Client: My target is an anti-sigma factor antagonist from Lentzea: MLVVTTAESSGVSTVLTVAGVLDTDGAERLLSRIDRLLGQGRRRLVLDLDGVEFCDSSGVSALVRGHARASAAAGGLRIAAASPQVLKVLKISGLARMFGLKSTVDKLASANTVRS

My starting nanobody, numbered sequentially along the chain, is: QVQLVESGGGLVQAGGSLRLSCAASGRTFDLLRMGWYRQAPGKQRELVAAILIGGITNYGDFVKGRFTISRGNAKNTVYLQMNSLSVEDTAVYYCAAITIADFFRNGLRLDYASYWGQGTQVTVSS

Modelled complex:
């Protein structure tokens, strides 16, 4: 089960603290909350994913979609923190920079390791 | 669910330039990566360039700075600017896209894509 808690922070950003499992069901819960916030005019969103213990492709898709929706509302969505599993998933998929996390060696360059 | 349409191929003299375009239509929100592959007769298909939804790019080693992949304003179109072309660049160039789900299902394979375009011929004359 995914639990989402919201709080305002200084600088007019809204922080979403997320805990639990970011699977198909969790993805729906997260996107629903993001849509609600955007509808209220809260368009600068910051995710704290340190409490997310599991994230599959549905979860990654929800993060990408949430980012796109916040951007379309003339705001943004970034990730302030992520659990080790979520951070690994974002780095492997090459998405860490999109969410404001420091990027590392990109797995898309792994073709170099196969061709030698 | 997603259709990829290439344009911009053709005949060009060695040393010249060409710009390929690929337009994606349909359910494009789920596309993680779009890119260009090429295949010359009798050769394996090889990565030319790829761009992630987040903007990170990757190039095949043979590109050596000559080609640039970019994304259009609508983000459903990718371009490949090819400069300093040589006869060895002659091939059919394919647009390709991979969904987020397929990317995780197939690991980090750069030779796999969820969708492929029909291909556009690039011919470089000496």
């Amino acid at each position: 089960m995914l639990v989402v808690t919201t709080a305002e922070s200084s600088g007019v950003s809204t922080v979403l603290t997320v805990a639990g499992v970011l699977d198909t069901d969790g993805a729906e819960r997260l996107l629903s909350r993001i849509d609600r916030l955007l509808g209220q005019g809260r368009r600068r969103l910051v995710l704290d994913l340190d409490g997310v213990e599991f994230c599959d492709s549905s979860g990654v898709s929800a993060l990408v979609r949430g980012h796109a929706r916040a951007s379309a509302a003339a705001g943004g969505l970034r990730i302030a923190a992520a659990s080790p599993q979520v951070l690994k998933v974002l780095k492997i998929s090459g998405l860490a920079r999109m969410f404001g996390l420091k990027s590392t060696v990109d797995k898309l360059a792994s073709a170099n390791t196969v061709r030698s | 669910q997603v259709q990829l349409v290439e344009s911009g191929g053709g005949l060009v003299q060695a040393g010249g330039s060409l710009r390929l375009s690929c337009a994606a239509s349909g359910r494009t929100f789920d596309l993680l990566r779009m890119g260009w592959y090429r295949q010359a007769p009798g050769k394996q298909r090889e990565l030319v360039a790829a761009i992630l939804i987040g903007g990170i790019t990757n190039y095949g080693d043979f590109v050596k700075g000559r080609f640039t992949i970019s994304r259009g304003n609508a983000k459903n179109t990718v371009y490949l600017q090819m400069n300093s072309l040589s006869v060895e660049d002659t091939a059919v160039y394919y647009c390709a896209a991979i969904t987020i789900a397929d990317f995780f299902r197939n690991g980090l394979r750069l030779d796999y894509a969820s969708y492929w375009g029909q291909g556009t011929q690039v011919t470089v004359s000496s």

Where do they meet?

Consultant: At a mostly helical site. Binder I100, F103 and F104 in CDR3 cover a patch around target V60, V89 and I92. CDR2 lies against target G94, while CDR1 reaches target S61, R65 and L95. All structures and binding changes here are computed, not measured.

Client: Binder L32 touches target L95, binder I56 touches target G94, and binder F104 sits against target S57, V60, V89 and S93. Does combining L32Q, I56L and F104Y impair binding?

Consultant: Yes, predicted binding is severely impaired, and no reliable pose emerges. Adding polar groups at two hydrophobic contacts may be costly, but the substitutions cannot be judged separately.

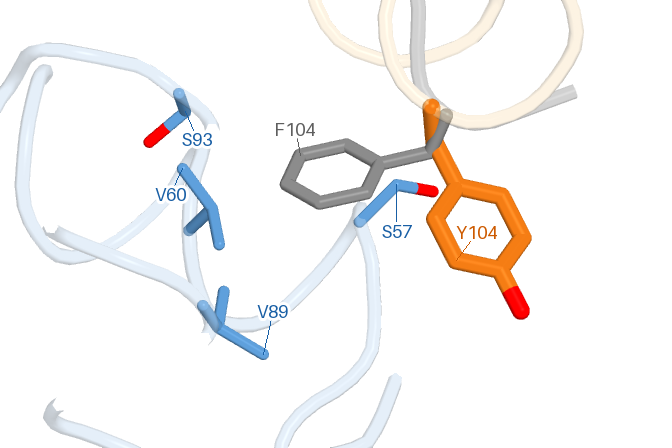
F104Y is overlaid on the parent's pose, with the old side chain gray, the new one orange, and target S57, V60, V89 and S93 blue. In every panel, a dashed line is a polar contact in that particular model; the text follows the consensus of the predictions, so the two can differ.

Client: In CDR2, I56 rests on target G94 and N58 grazes target L108. Is the I56L, N58Q variant worth synthesizing for tighter binding?

Consultant: Probably not; predicted binding looks unchanged. The binder shifts, bringing L56 against target D106 and Q58 against target L108, while F104 leaves target S93. These exchanges may cancel out.

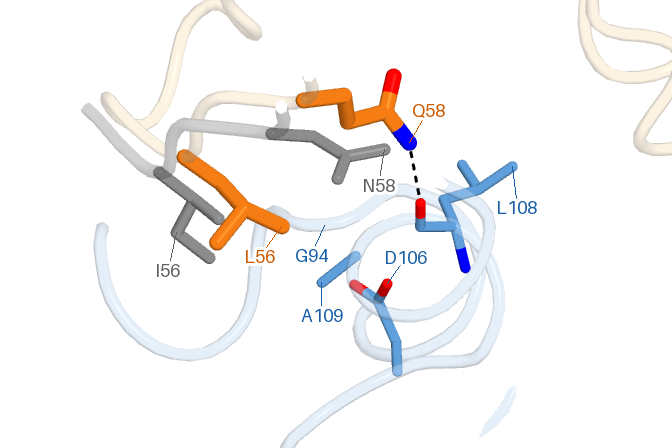
I56L and N58Q appear with target G94, D106, L108 and A109.

Client: In CDR3, F104 covers the patch around target V60 and V89, and binder L108 touches target I92. Up, down or flat: how does F104W with L108Y affect binding?

Consultant: Down, in the prediction, with no dependable pose. Both side chains grow, so crowding is plausible.

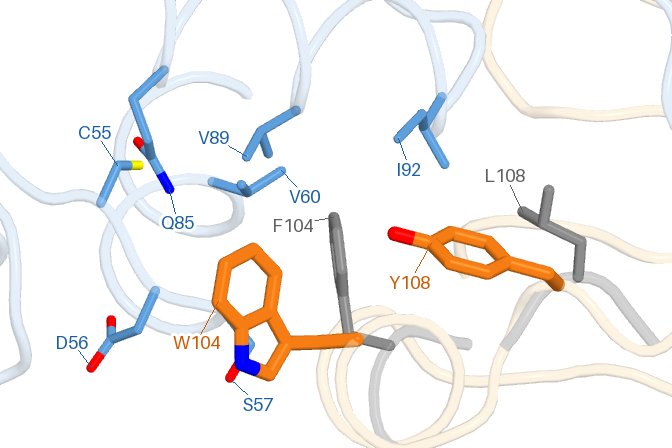
F104W and L108Y appear with target residues including S57, V60, V89 and I92.

Client: L52 in CDR2 contacts target G94 and L108, while Y112 in CDR3 has no stable contact. Does the L52N, Y112I variant gain or lose affinity?

Consultant: It gains predicted affinity and becomes the parent. N52 hydrogen-bonds to the backbone of target S93 and G94, and neighboring binder I53 now meets target V64 and L95. An amide probably suits this exposed backbone better than leucine, which cannot hydrogen-bond through its side chain. Binder I112 makes no steady contact, though it may contribute indirectly.

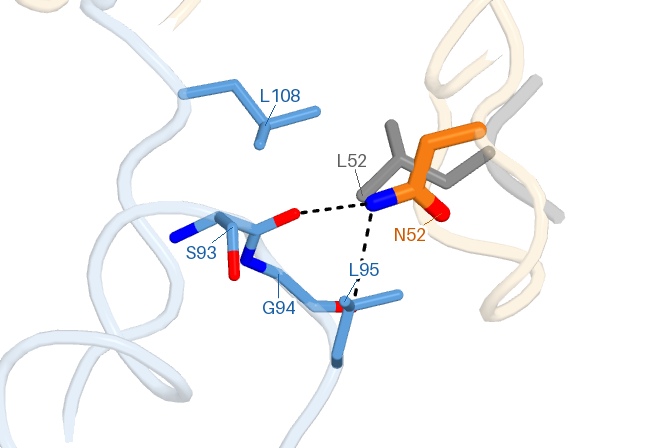
L52N appears with target S93, G94, L95 and L108.

Client: If the parent acquires I53L, at that contact with target V64 and L95, which way would binding move?

Consultant: Probably nowhere; the prediction stays flat, and the parent keeps I53. Leucine holds target V64 but loses L95, suggesting that this position tolerates some reshaping.

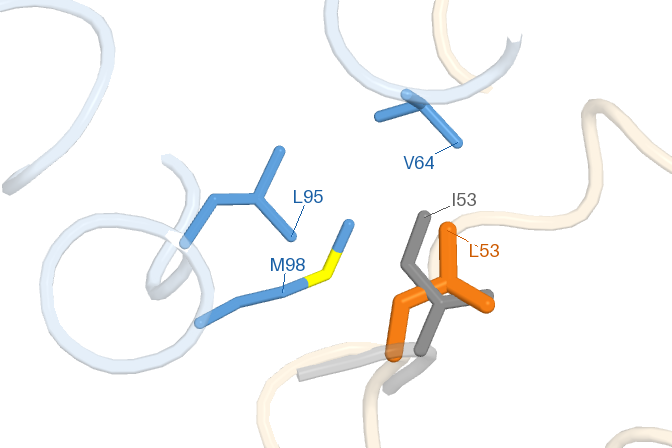
I53L appears with target V64, L95 and M98.

Client: In CDR1, R27 lies near the like-charged target R65, and L32 rests on target S93 and L95. Would R27D with L32Y be a gain or a loss?

Consultant: A large predicted loss, leaving no trustworthy pose. Aspartate should relieve the repulsion, so suspicion falls on fitting tyrosine into leucine's place, although neither substitution is isolated.

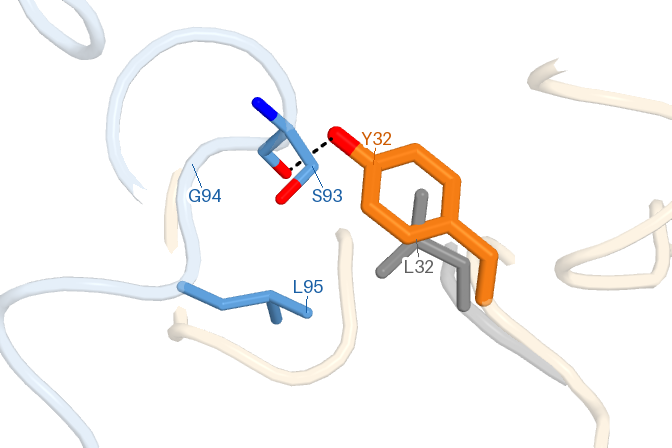
L32Y appears with target S93, G94 and L95.

Client: F104 lies on target S57, V60, V89 and S93, while L110, also in CDR3, has no lasting contact in this parent. Does F104G with L110R impair binding?

Consultant: Yes, modelled binding falls sharply, and the binder cannot be placed with confidence. Glycine removes the ring and loosens the loop, probably uncovering the target's valines. Arginine may add its own cost.

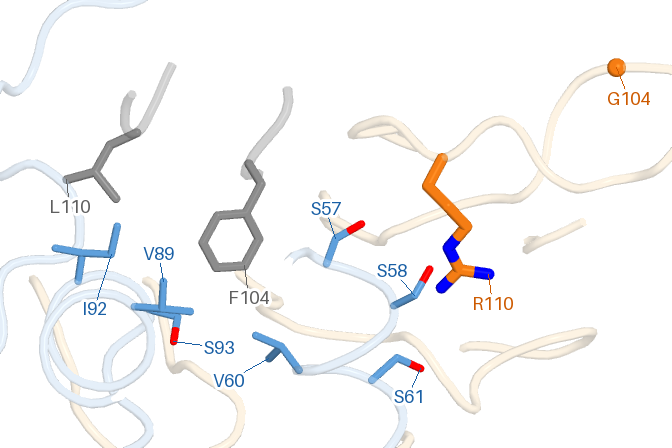
F104G and L110R are overlaid on the parent's pose with target residues including V60, V89, I92 and S93.

Client: Besides F104 on those valines, CDR3 has L108 brushing target I92 and D111 without a steady partner. Is the F104L, L108F, D111Y variant worth synthesizing?

Consultant: No, it is predicted to bind far worse, with no reliable pose. Leucine is hydrophobic but may not replace a flat ring; the other substitutions could also be responsible.

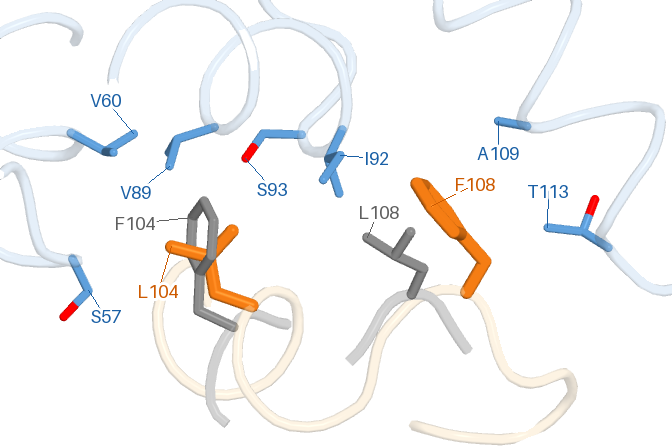
F104L and L108F appear with target residues including V60, V89 and I92.

Client: R33 in CDR1 has no regular contact, unlike F104 on the valine patch. Up, down or flat for R33L with F104W?

Consultant: Down, steeply, and the prediction gives no convincing pose. Both variants carrying tryptophan here lose ground, hinting that its double ring fits poorly, though each has another substitution.

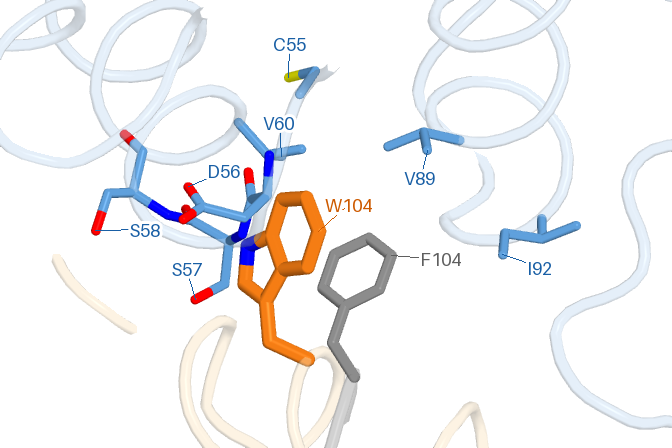
F104W is overlaid on the parent's pose with target residues including D56, S57, V60 and V89.

Client: A113 in CDR3 has no persistent target contact. Does A113F gain or lose affinity compared with the parent?

Consultant: It gains predicted affinity and is carried forward. F113 makes no steady contact either, but the pose moves: F104 trades target S93 for D56, and binder L110 picks up that serine. Target R65 loses its contact with binder F29 and its salt bridge with binder D30. The contacts do not clearly explain the gain; reshaping of CDR3 is one possibility.

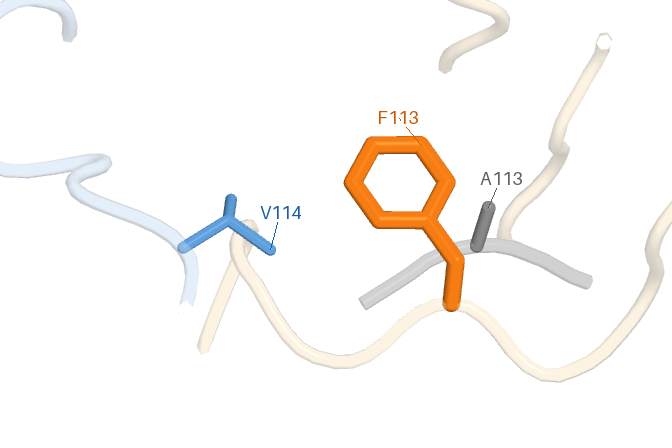
A113F appears with target V114.

Client: F104 now touches target D56, S57, V60 and V89, and binder D111 skims target N112 and V114. If the parent acquires F104H and D111F, where would binding move?

Consultant: Far downward, by prediction. In a shifted pose, H104 keeps only target S57 and V60, F111 finds no stable partner, and L110 leaves target S93. A smaller, more polar ring probably covers the patch less well, though D111F may share the blame.

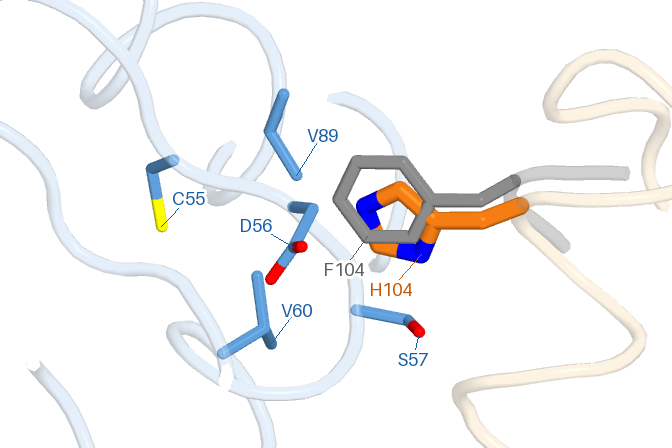
F104H appears with target C55, D56, S57, V60 and V89.

Client: Binder N52 hydrogen-bonds to the backbone of target S93 and G94. Would N52Y be a gain or a loss?

Consultant: A large computed loss. Tyrosine lies against target S93, G94 and V105 without those hydrogen bonds, and L110 loses target S93. Extra bulk apparently cannot replace a compact amide pairing with the backbone.

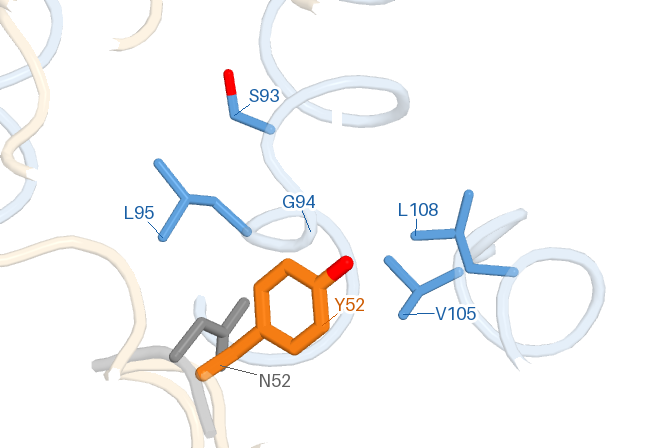
N52Y appears with target S93, G94, L95, V105 and L108.

Client: Binder L110 leans on target S93. Does L110S impair binding?

Consultant: Yes, predicted binding is impaired. The pose shifts and the new serine has no steady contact, probably because it is too short to fill leucine's space.

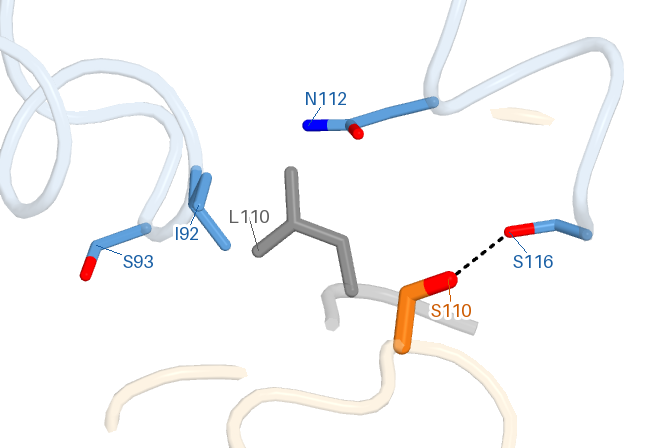
L110S appears with target I92, S93, N112 and S116.

Client: Binder R33 grazes target N112, I53 meets target V64 and L95, and I56 now touches target V105. Is the R33Q, I53V, I56G variant worth synthesizing?

Consultant: Yes, likely worth it: predicted binding improves, making this the parent. Q33 and G56 have no stable contacts, and V53 only brushes target L95 and M98. As the binder shifts, F29 regains target R65, and N52 rests against target G94 while keeping only its hydrogen bond to S93. Smaller side chains may let the loops settle better, but no single substitution can take credit.

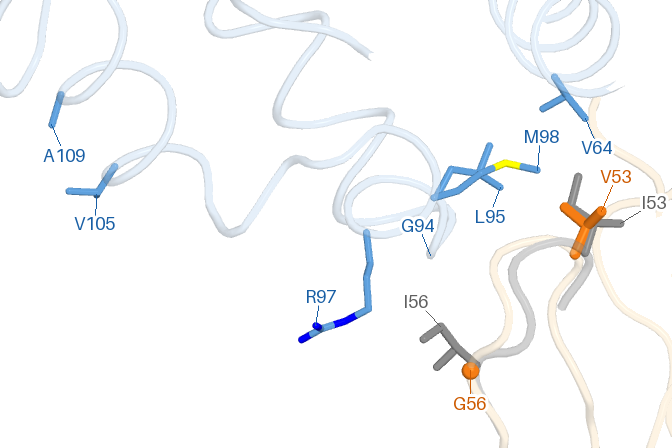
I53V and I56G appear with target residues including V64, L95, M98 and V105.

Client: Binder L32 contacts target S93 and L95, while N52 engages target S93 and G94. Up, down or flat for L32N with N52V?

Consultant: Down by a wide predicted margin, without a credible pose. Position 32 gives up a hydrophobic side chain and position 52 a hydrogen-bonding one; either could explain it.

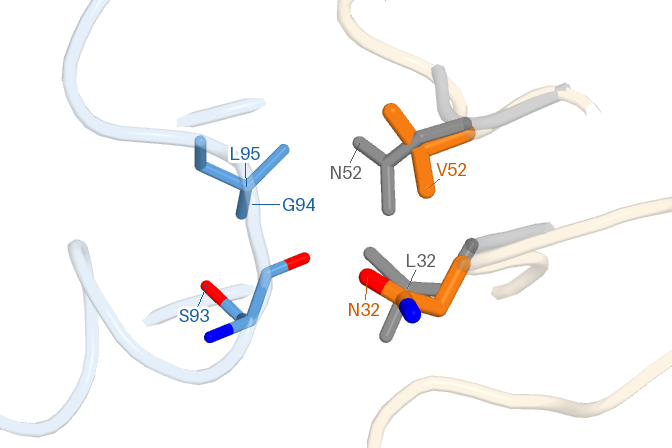
L32N and N52V are overlaid on the parent's pose with target S93, G94 and L95.

Client: F104 still covers target D56, S57, V60 and V89. Does F104E gain or lose affinity?

Consultant: It loses a great deal of predicted affinity, and no dependable pose remains. Glutamate presumably fits badly because it puts a negative charge against two valines and near target D56.

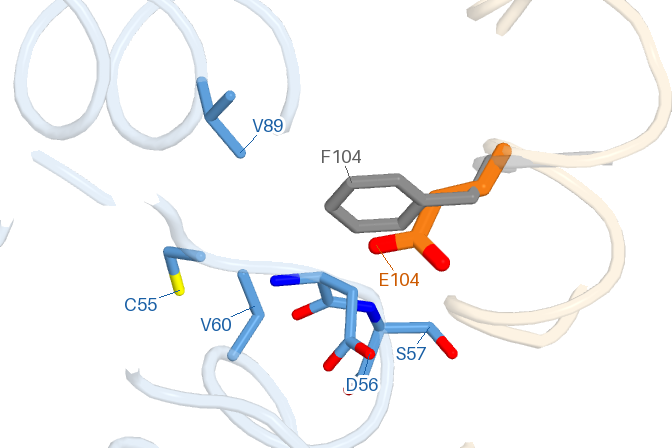
F104E is overlaid on the parent's pose with target C55, D56, S57, V60 and V89.

Client: Which variant ranks highest overall?

Consultant: The one carrying R33Q, L52N, I53V, I56G, Y112I and A113F. It has a confidently modelled interface and is predicted to bind far better than the start: QVQLVESGGGLVQAGGSLRLSCAASGRTFDLLQMGWYRQAPGKQRELVAAINVGGGTNYGDFVKGRFTISRGNAKNTVYLQMNSLSVEDTAVYYCAAITIADFFRNGLRLDIFSYWGQGTQVTVSS

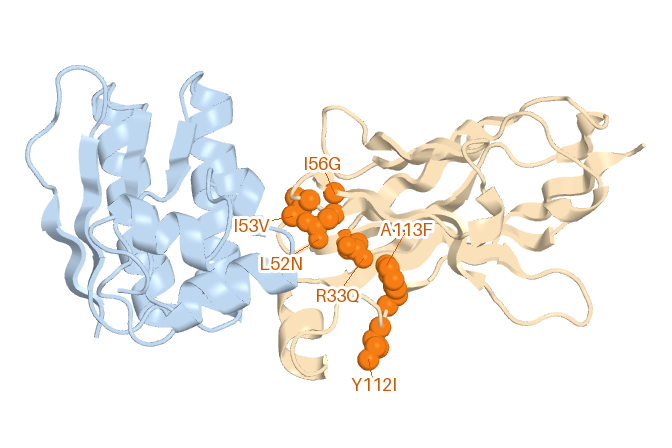
The whole final complex shows the target in pale blue and the binder in pale orange, with side chains that differ from the start as orange spheres.

Client: What does this target want from a binder?

Consultant: The predictions favor hydrophobic packing beside a precise backbone contact. They prefer phenylalanine at binder position 104, over target V60 and V89. Every variant replacing it fares worse, though only glutamate is assessed alone. They also favor asparagine at 52, bonded to the backbone of target S93, and leucine at 110 against the same residue. Leucine at 32, beside target L95, looks worth keeping, although that evidence comes only from combined substitutions.

Binder F29, D30, I100, F103 and L108 complete the modelled interface, but none is varied alone. Away from direct contact, phenylalanine at 113 helps, and smaller residues at 33, 53 and 56 help as a group. The predictions argue against charge or a different size at 104, a bulky or purely hydrophobic residue at 52, and polar replacements for the leucines at 32 and 110.